# Mutations in a nanobody against a cupin type-2 domain-containing protein

Target, a cupin type-2 domain-containing protein: MQIDPRTPTTKNPPEQFTGDVWLDPIASPRDEGQRMIVAKVRFAPGARTAWHSHALGQTLHITQGVAWVQPRGQEKVEATAGQTLYCPPGEEHWHGATPDSFMEHIAMLDAADDPATTTTWLEHVNDEDYRAVLRPPG

Starting nanobody and first reference, numbered sequentially: QVQLVESGGGLVQAGGSLRLSCAASGLILFLPYLAWFRRAPGKEREFVAAIKNGGSRTFYTDSVKGRFTISRDHAKNTVSLQMNSLRPEDTAVYYCATLHIFNDPYYWGQGTRVTVSA

All structures and mutational effects were computed, not measured in experiments.

(1) With phenylalanine in place of Asn53 in CDR2, the modelled interface deteriorated sharply. Asn53 had only grazed the target's Pro29 and Arg30, yet the mutant could not be placed reliably. Lost contacts hardly explained this; the ring may have been too bulky.

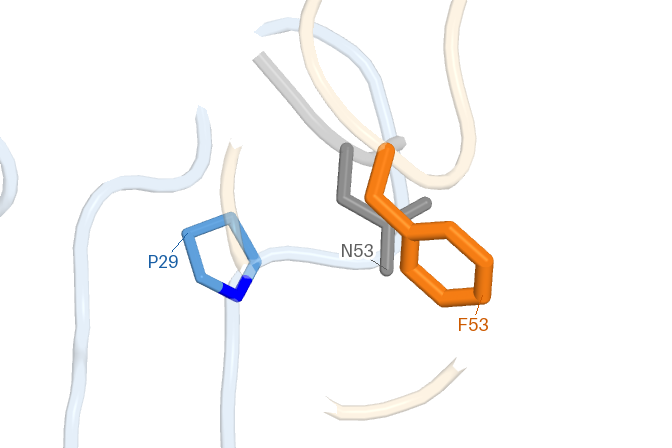
Phenylalanine in place of Asn53 near target Pro29, with the old side chain gray, the new one orange and the target blue. The close-ups each come from a single predicted structure, whose polar contacts are dashed; the text counts only contacts that most of the models share.

(2) Leucine in place of both Tyr33 (CDR1) and Ile101 (CDR3) made the modelled interface much worse, leaving no dependable pose. Tyr33 had rested against target Ala111 and Pro115 and hydrogen-bonded to Thr118 and the Ala112 backbone, bonds a leucine side chain cannot make. Ile101 had touched target Ile37 and bonded through its backbone to Thr119. Either mutation could have been responsible.

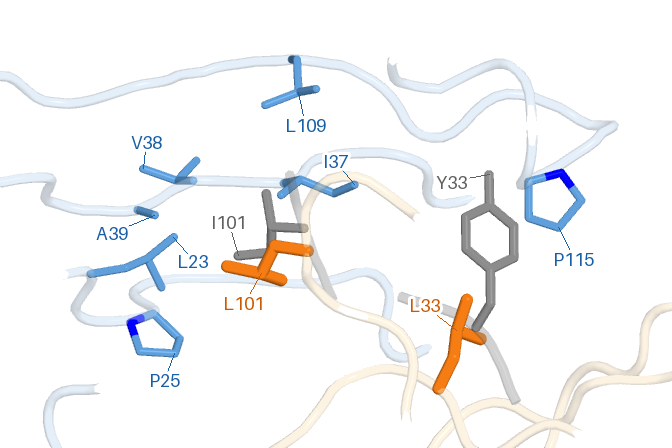
Leucine in place of Tyr33 and Ile101, with target Ile37, Leu109 and Pro115.

(3) This design put tyrosine in place of Leu27 and glycine in place of Tyr33, and the modelled interface deteriorated severely. Leu27, in CDR1, had lain against target Thr7. Glycine removed both the ring and the hydroxyl at position 33, a plausible but unisolated reason why no convincing complex emerged.

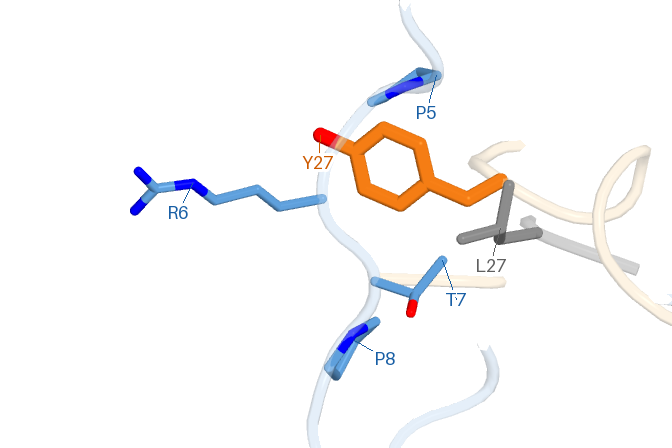
Tyrosine in place of Leu27, beside target Pro5 to Pro8.

(4) Glycine in place of Phe30 and lysine in place of Ser56 brought a large deterioration and an uncertain pose. Phe30, in CDR1, had nestled among target Asp4, Thr7, Pro25, Ile26 and Ala27, while Ser56, in CDR2, had hydrogen-bonded to target Glu32. Glycine presumably vacated the ring's niche, and lysine, though opposite in charge to glutamate, may have been too long.

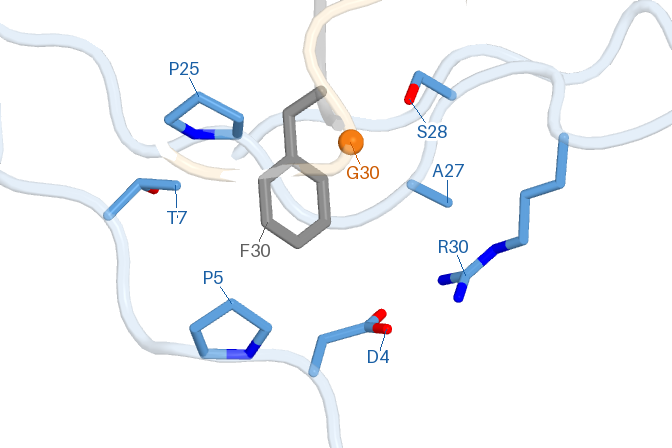
Glycine in place of Phe30, with target Asp4, Thr7, Pro25 and Ala27.

(5) With arginine in place of Tyr33 and serine in place of Gly54, the modelled interface deteriorated greatly, and the nanobody found no clear position. Arginine offered a flexible, charged chain where a ring had met target Pro115. Gly54, in CDR2, had made backbone-to-backbone hydrogen bonds with target Asp31 and Glu32, possibly in a conformation difficult for serine.

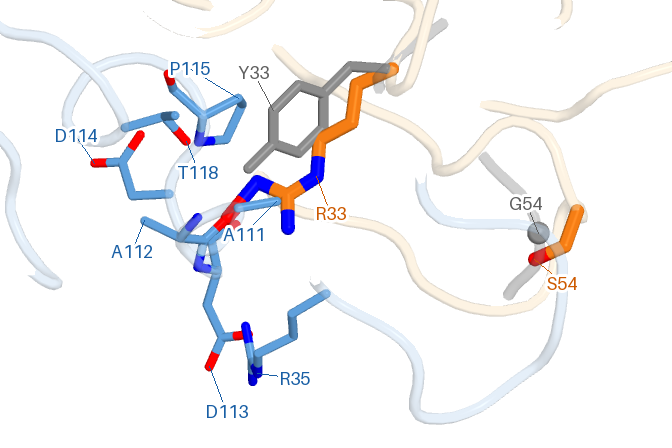
Arginine in place of Tyr33 and serine in place of Gly54, with target Arg35, Pro115 and Thr118.

(6) Threonine in place of Pro32, together with leucine in place of Ile101, left the modelled interface far poorer. Both original residues had leaned on target Ile37, and proline may also have stiffened CDR1. The mutant had no reliable pose, and the two effects could not be separated.

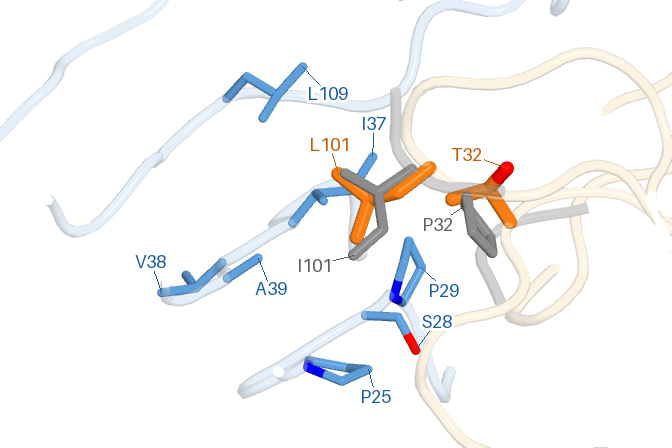
Threonine in place of Pro32 and leucine in place of Ile101, with target Ser28, Ile37 and Leu109.

(7) Serine in place of Gly54 was paired with lysine in place of Arg57, and the modelled interface deteriorated steeply. Arg57 had formed a salt bridge with target Asp113, despite lying near the positive Arg35. Lysine kept the charge, so the failure to settle on the target suggested a problem of geometry at one or both CDR2 positions.

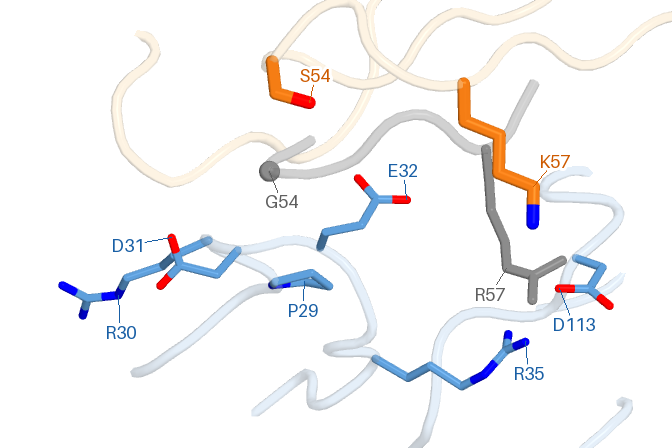
Serine in place of Gly54 and lysine in place of Arg57, with target Asp31, Glu32, Arg35 and Asp113.

(8) Tyrosine in place of Phe30 and leucine in place of Tyr33 caused a severe deterioration, with no trustworthy complex. The first added a hydroxyl to a ring surrounded by target residues, including Thr7 and Pro25. The second removed the hydroxyl that had bonded to target Ala112 and Thr118. Either might have spoiled the fit.

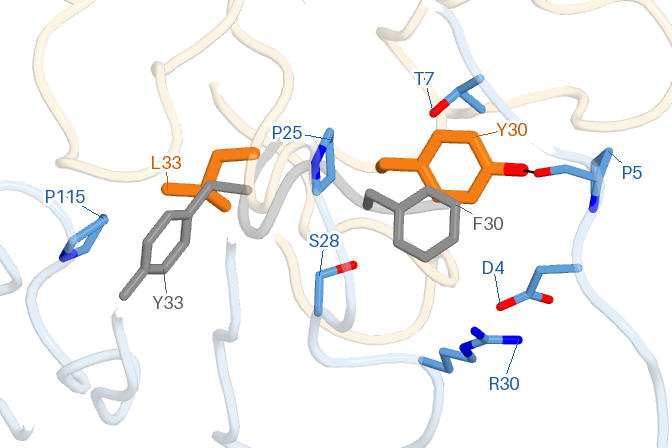
Tyrosine in place of Phe30 and leucine in place of Tyr33, with target Asp4, Thr7, Pro25 and Pro115.

(9) With isoleucine in place of Leu29 in CDR1, the modelled interface improved, and this design became the reference. Leu29 had touched target Arg30; Ile29 lay against target Asp4. In CDR3, Ile101 gained a backbone hydrogen bond to target Trp121, and Phe102 exchanged target Ala39, Ala107 and Leu109 for Asn12 and Pro13. Branching nearer the backbone may have adjusted how the whole nanobody sat.

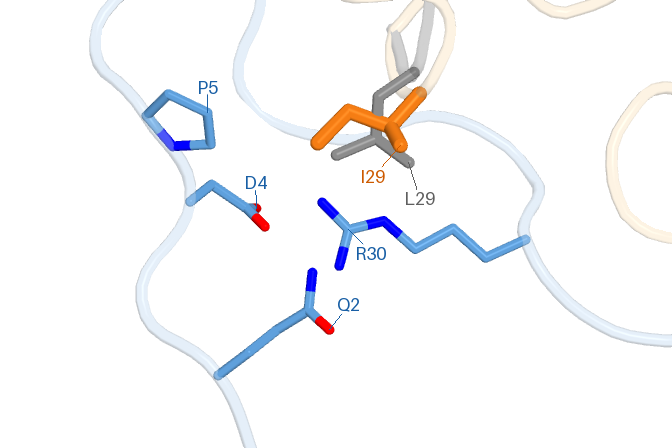
Isoleucine in place of Leu29, with target Asp4 and Arg30.

(10) Arginine in place of Lys52 (CDR2) and tryptophan in place of His100 (CDR3) improved the modelled interface, and both were carried forward. Arg52 kept lysine's contacts with target Pro29 and the Gln34 backbone, reached Ala111 and formed a salt bridge with Asp113, although it approached the positive Arg35. The larger Trp100 ring covered target Pro25 as well as Leu23, and the nanobody's Asn103 met target Trp121. Charge pairing and broader nonpolar contact could each have helped.

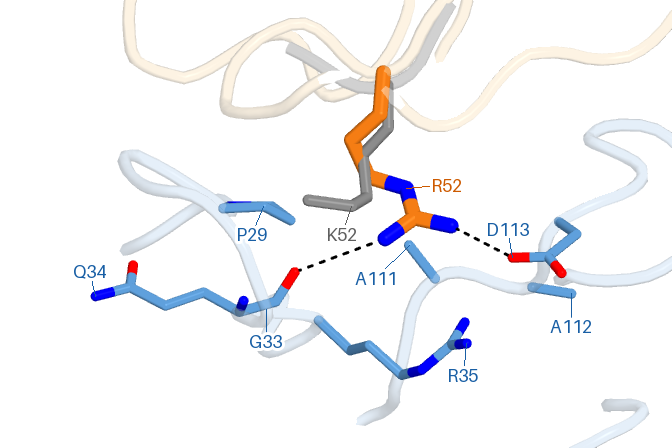
Arginine in place of Lys52, with target Pro29, Gln34, Arg35 and Asp113.

(11) This design carried glutamate in place of Phe30 and methionine in place of Arg52, and its modelled interface deteriorated greatly. Glu30 gained a backbone hydrogen bond to target Ser28, but lost the ring's contacts with Pro25 through Ala27 and brought negative charge beside Asp4. Met52 still touched target Pro29 and Ala111, without the bond to Gln34 or the bridge to Asp113. Both mutations probably cost something.

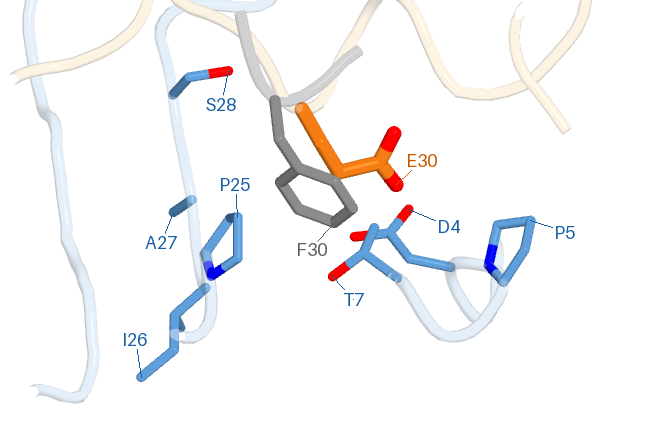
Glutamate in place of Phe30, with target Asp4, Thr7, Pro25 and Ser28.

(12) With lysine in place of Arg52 and serine in place of Gly54, the deterioration was large and the pose unresolved. Arg52 had bridged to target Asp113, but lysine had served here in earlier references. Suspicion therefore fell more on serine, which may have disturbed the backbone pairing with target Asp31 and Glu32.

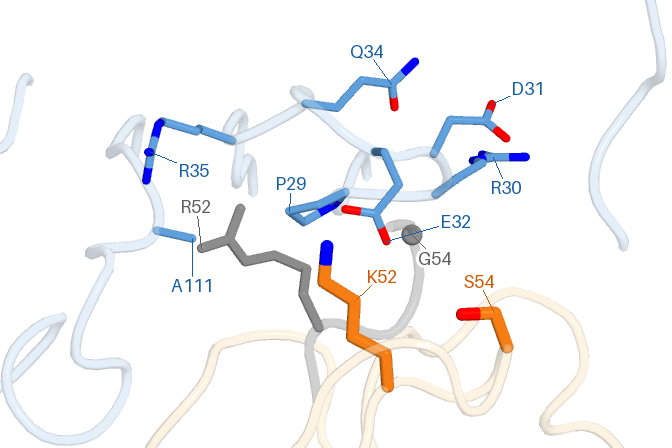
Lysine in place of Arg52 and serine in place of Gly54, with target Asp31, Glu32, Gln34 and Arg35.

(13) Aspartate in place of Gly55 (CDR2) and isoleucine in place of Leu99 (CDR3) gave an improved modelled interface and a new reference. Gly55 had merely brushed target Glu32, whereas Asp55 formed a salt bridge with target Arg35, perhaps easing its repulsion of the nanobody's Arg52. Arg52 now lay against that arginine and bonded to the target backbone at Ala111 and Ala112. Ile99, like leucine, touched target Pro115. Ile29 lost contact with target Asp4 and Arg30, and Phe30 with target Ala27. The salt bridge was a likely contributor, but neither mutation was tested alone.

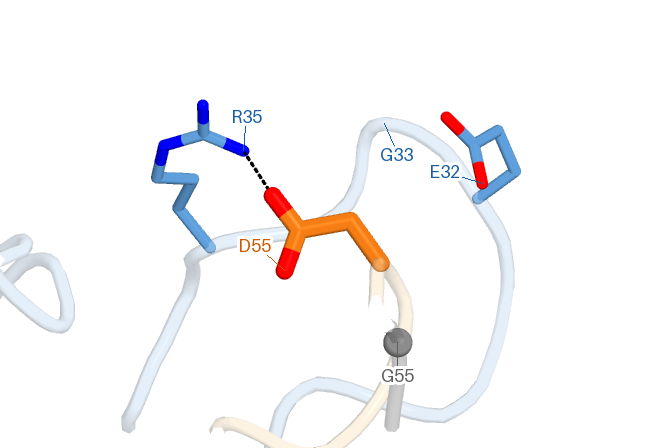
Aspartate in place of Gly55, with target Glu32, Gly33 and Arg35.

(14) Leucine in place of Pro32 and phenylalanine in place of Tyr106 made the modelled interface deteriorate sharply, and no credible arrangement was found. Pro32 had contacted target Ile37, and Tyr106, in CDR3, target Thr10. Since phenylalanine preserved the aromatic ring, losing proline's rigidity seemed the likelier cause.

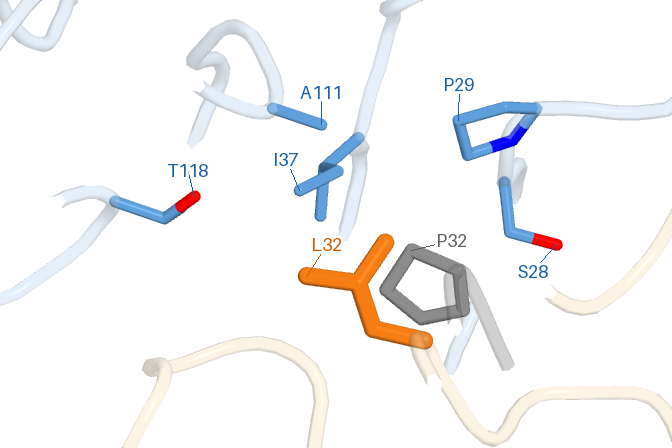
Leucine in place of Pro32, with target Ser28, Pro29 and Ile37.

(15) With tyrosine in place of Pro32 and phenylalanine in place of Asn103, the modelled interface became far worse and the placement doubtful. The compact originals had met target Ile37 and Trp121, respectively. One or both sites may have lacked room for an aromatic ring.

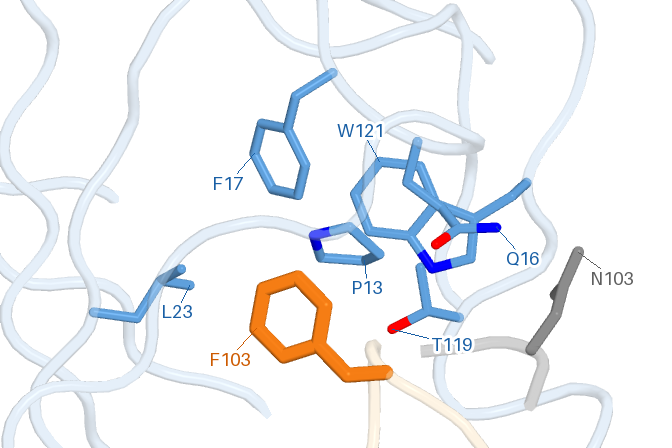
Phenylalanine in place of Asn103, laid onto the reference pose, with target Pro13, Phe17 and Trp121.

(16) Leucine in place of Ile101 left the modelled interface essentially unchanged, and the reference was retained. Leu101 kept the backbone hydrogen bond to target Trp121 and added contact with Leu109, to no evident benefit. This tolerance, though seen in a later reference, pointed to the Tyr33 and Pro32 mutations as the trouble in designs 2 and 6.

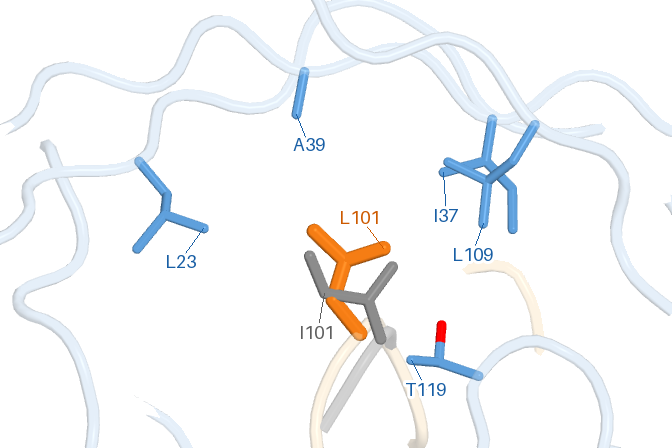
Leucine in place of Ile101, with target Ile37, Leu109 and Thr119.

(17) With serine in place of Tyr33, the modelled interface deteriorated severely, leaving no secure pose. Serine kept a hydroxyl but was probably too short to reach target Ala112 and Thr118, and it had no ring to lay against Ala111 and Pro115. Here, replacing Tyr33 was damaging by itself.

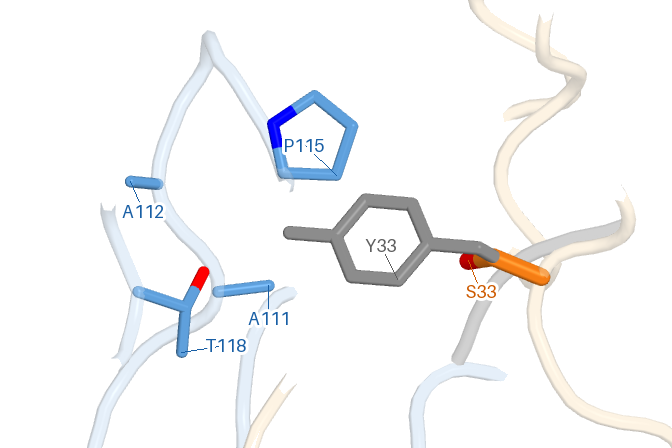
Serine in place of Tyr33, with target Ala111, Ala112, Pro115 and Thr118.

Design 13 was the best overall, with a confidently modelled interface greatly improved over the start. It carried the new residues Ile29, Arg52, Asp55, Ile99 and Trp100.

Its sequence: QVQLVESGGGLVQAGGSLRLSCAASGLIIFLPYLAWFRRAPGKEREFVAAIRNGDSRTFYTDSVKGRFTISRDHAKNTVSLQMNSLRPEDTAVYYCATIWIFNDPYYWGQGTRVTVSA

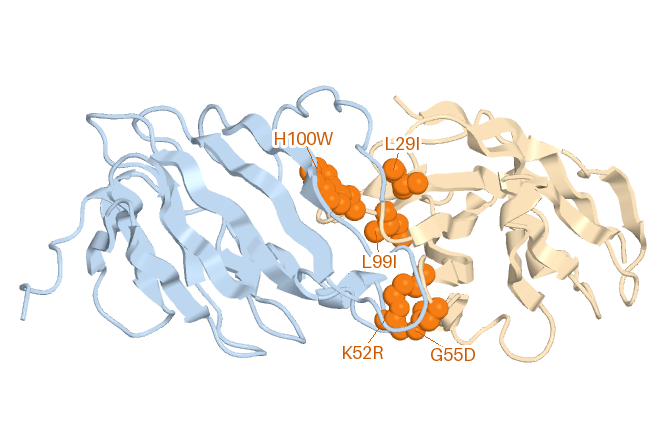
The whole final complex, with the target pale blue, the nanobody pale orange and side chains differing from the start as orange spheres.

The predictions favored a binder with aromatic side chains on the target's nonpolar patches: Tyr33 against target Pro115, with its hydroxyl bonded nearby, Phe30 against target Thr7 and Pro25, and Trp100 and Phe102 around target Leu23. In CDR2 they favored complementary charges, with Arg52 and Arg57 facing target Asp113 and Asp55 facing target Arg35. Isoleucine was preferred at binder position 29, while either leucine or isoleucine served at 99 and 101. The clearest changes to avoid were shrinking Tyr33 and putting phenylalanine at 53. Every design that replaced Phe30, Pro32 or Gly54 also fared far worse, although always alongside a second mutation, so the predictions favored keeping that ring and both likely loop-shaping residues.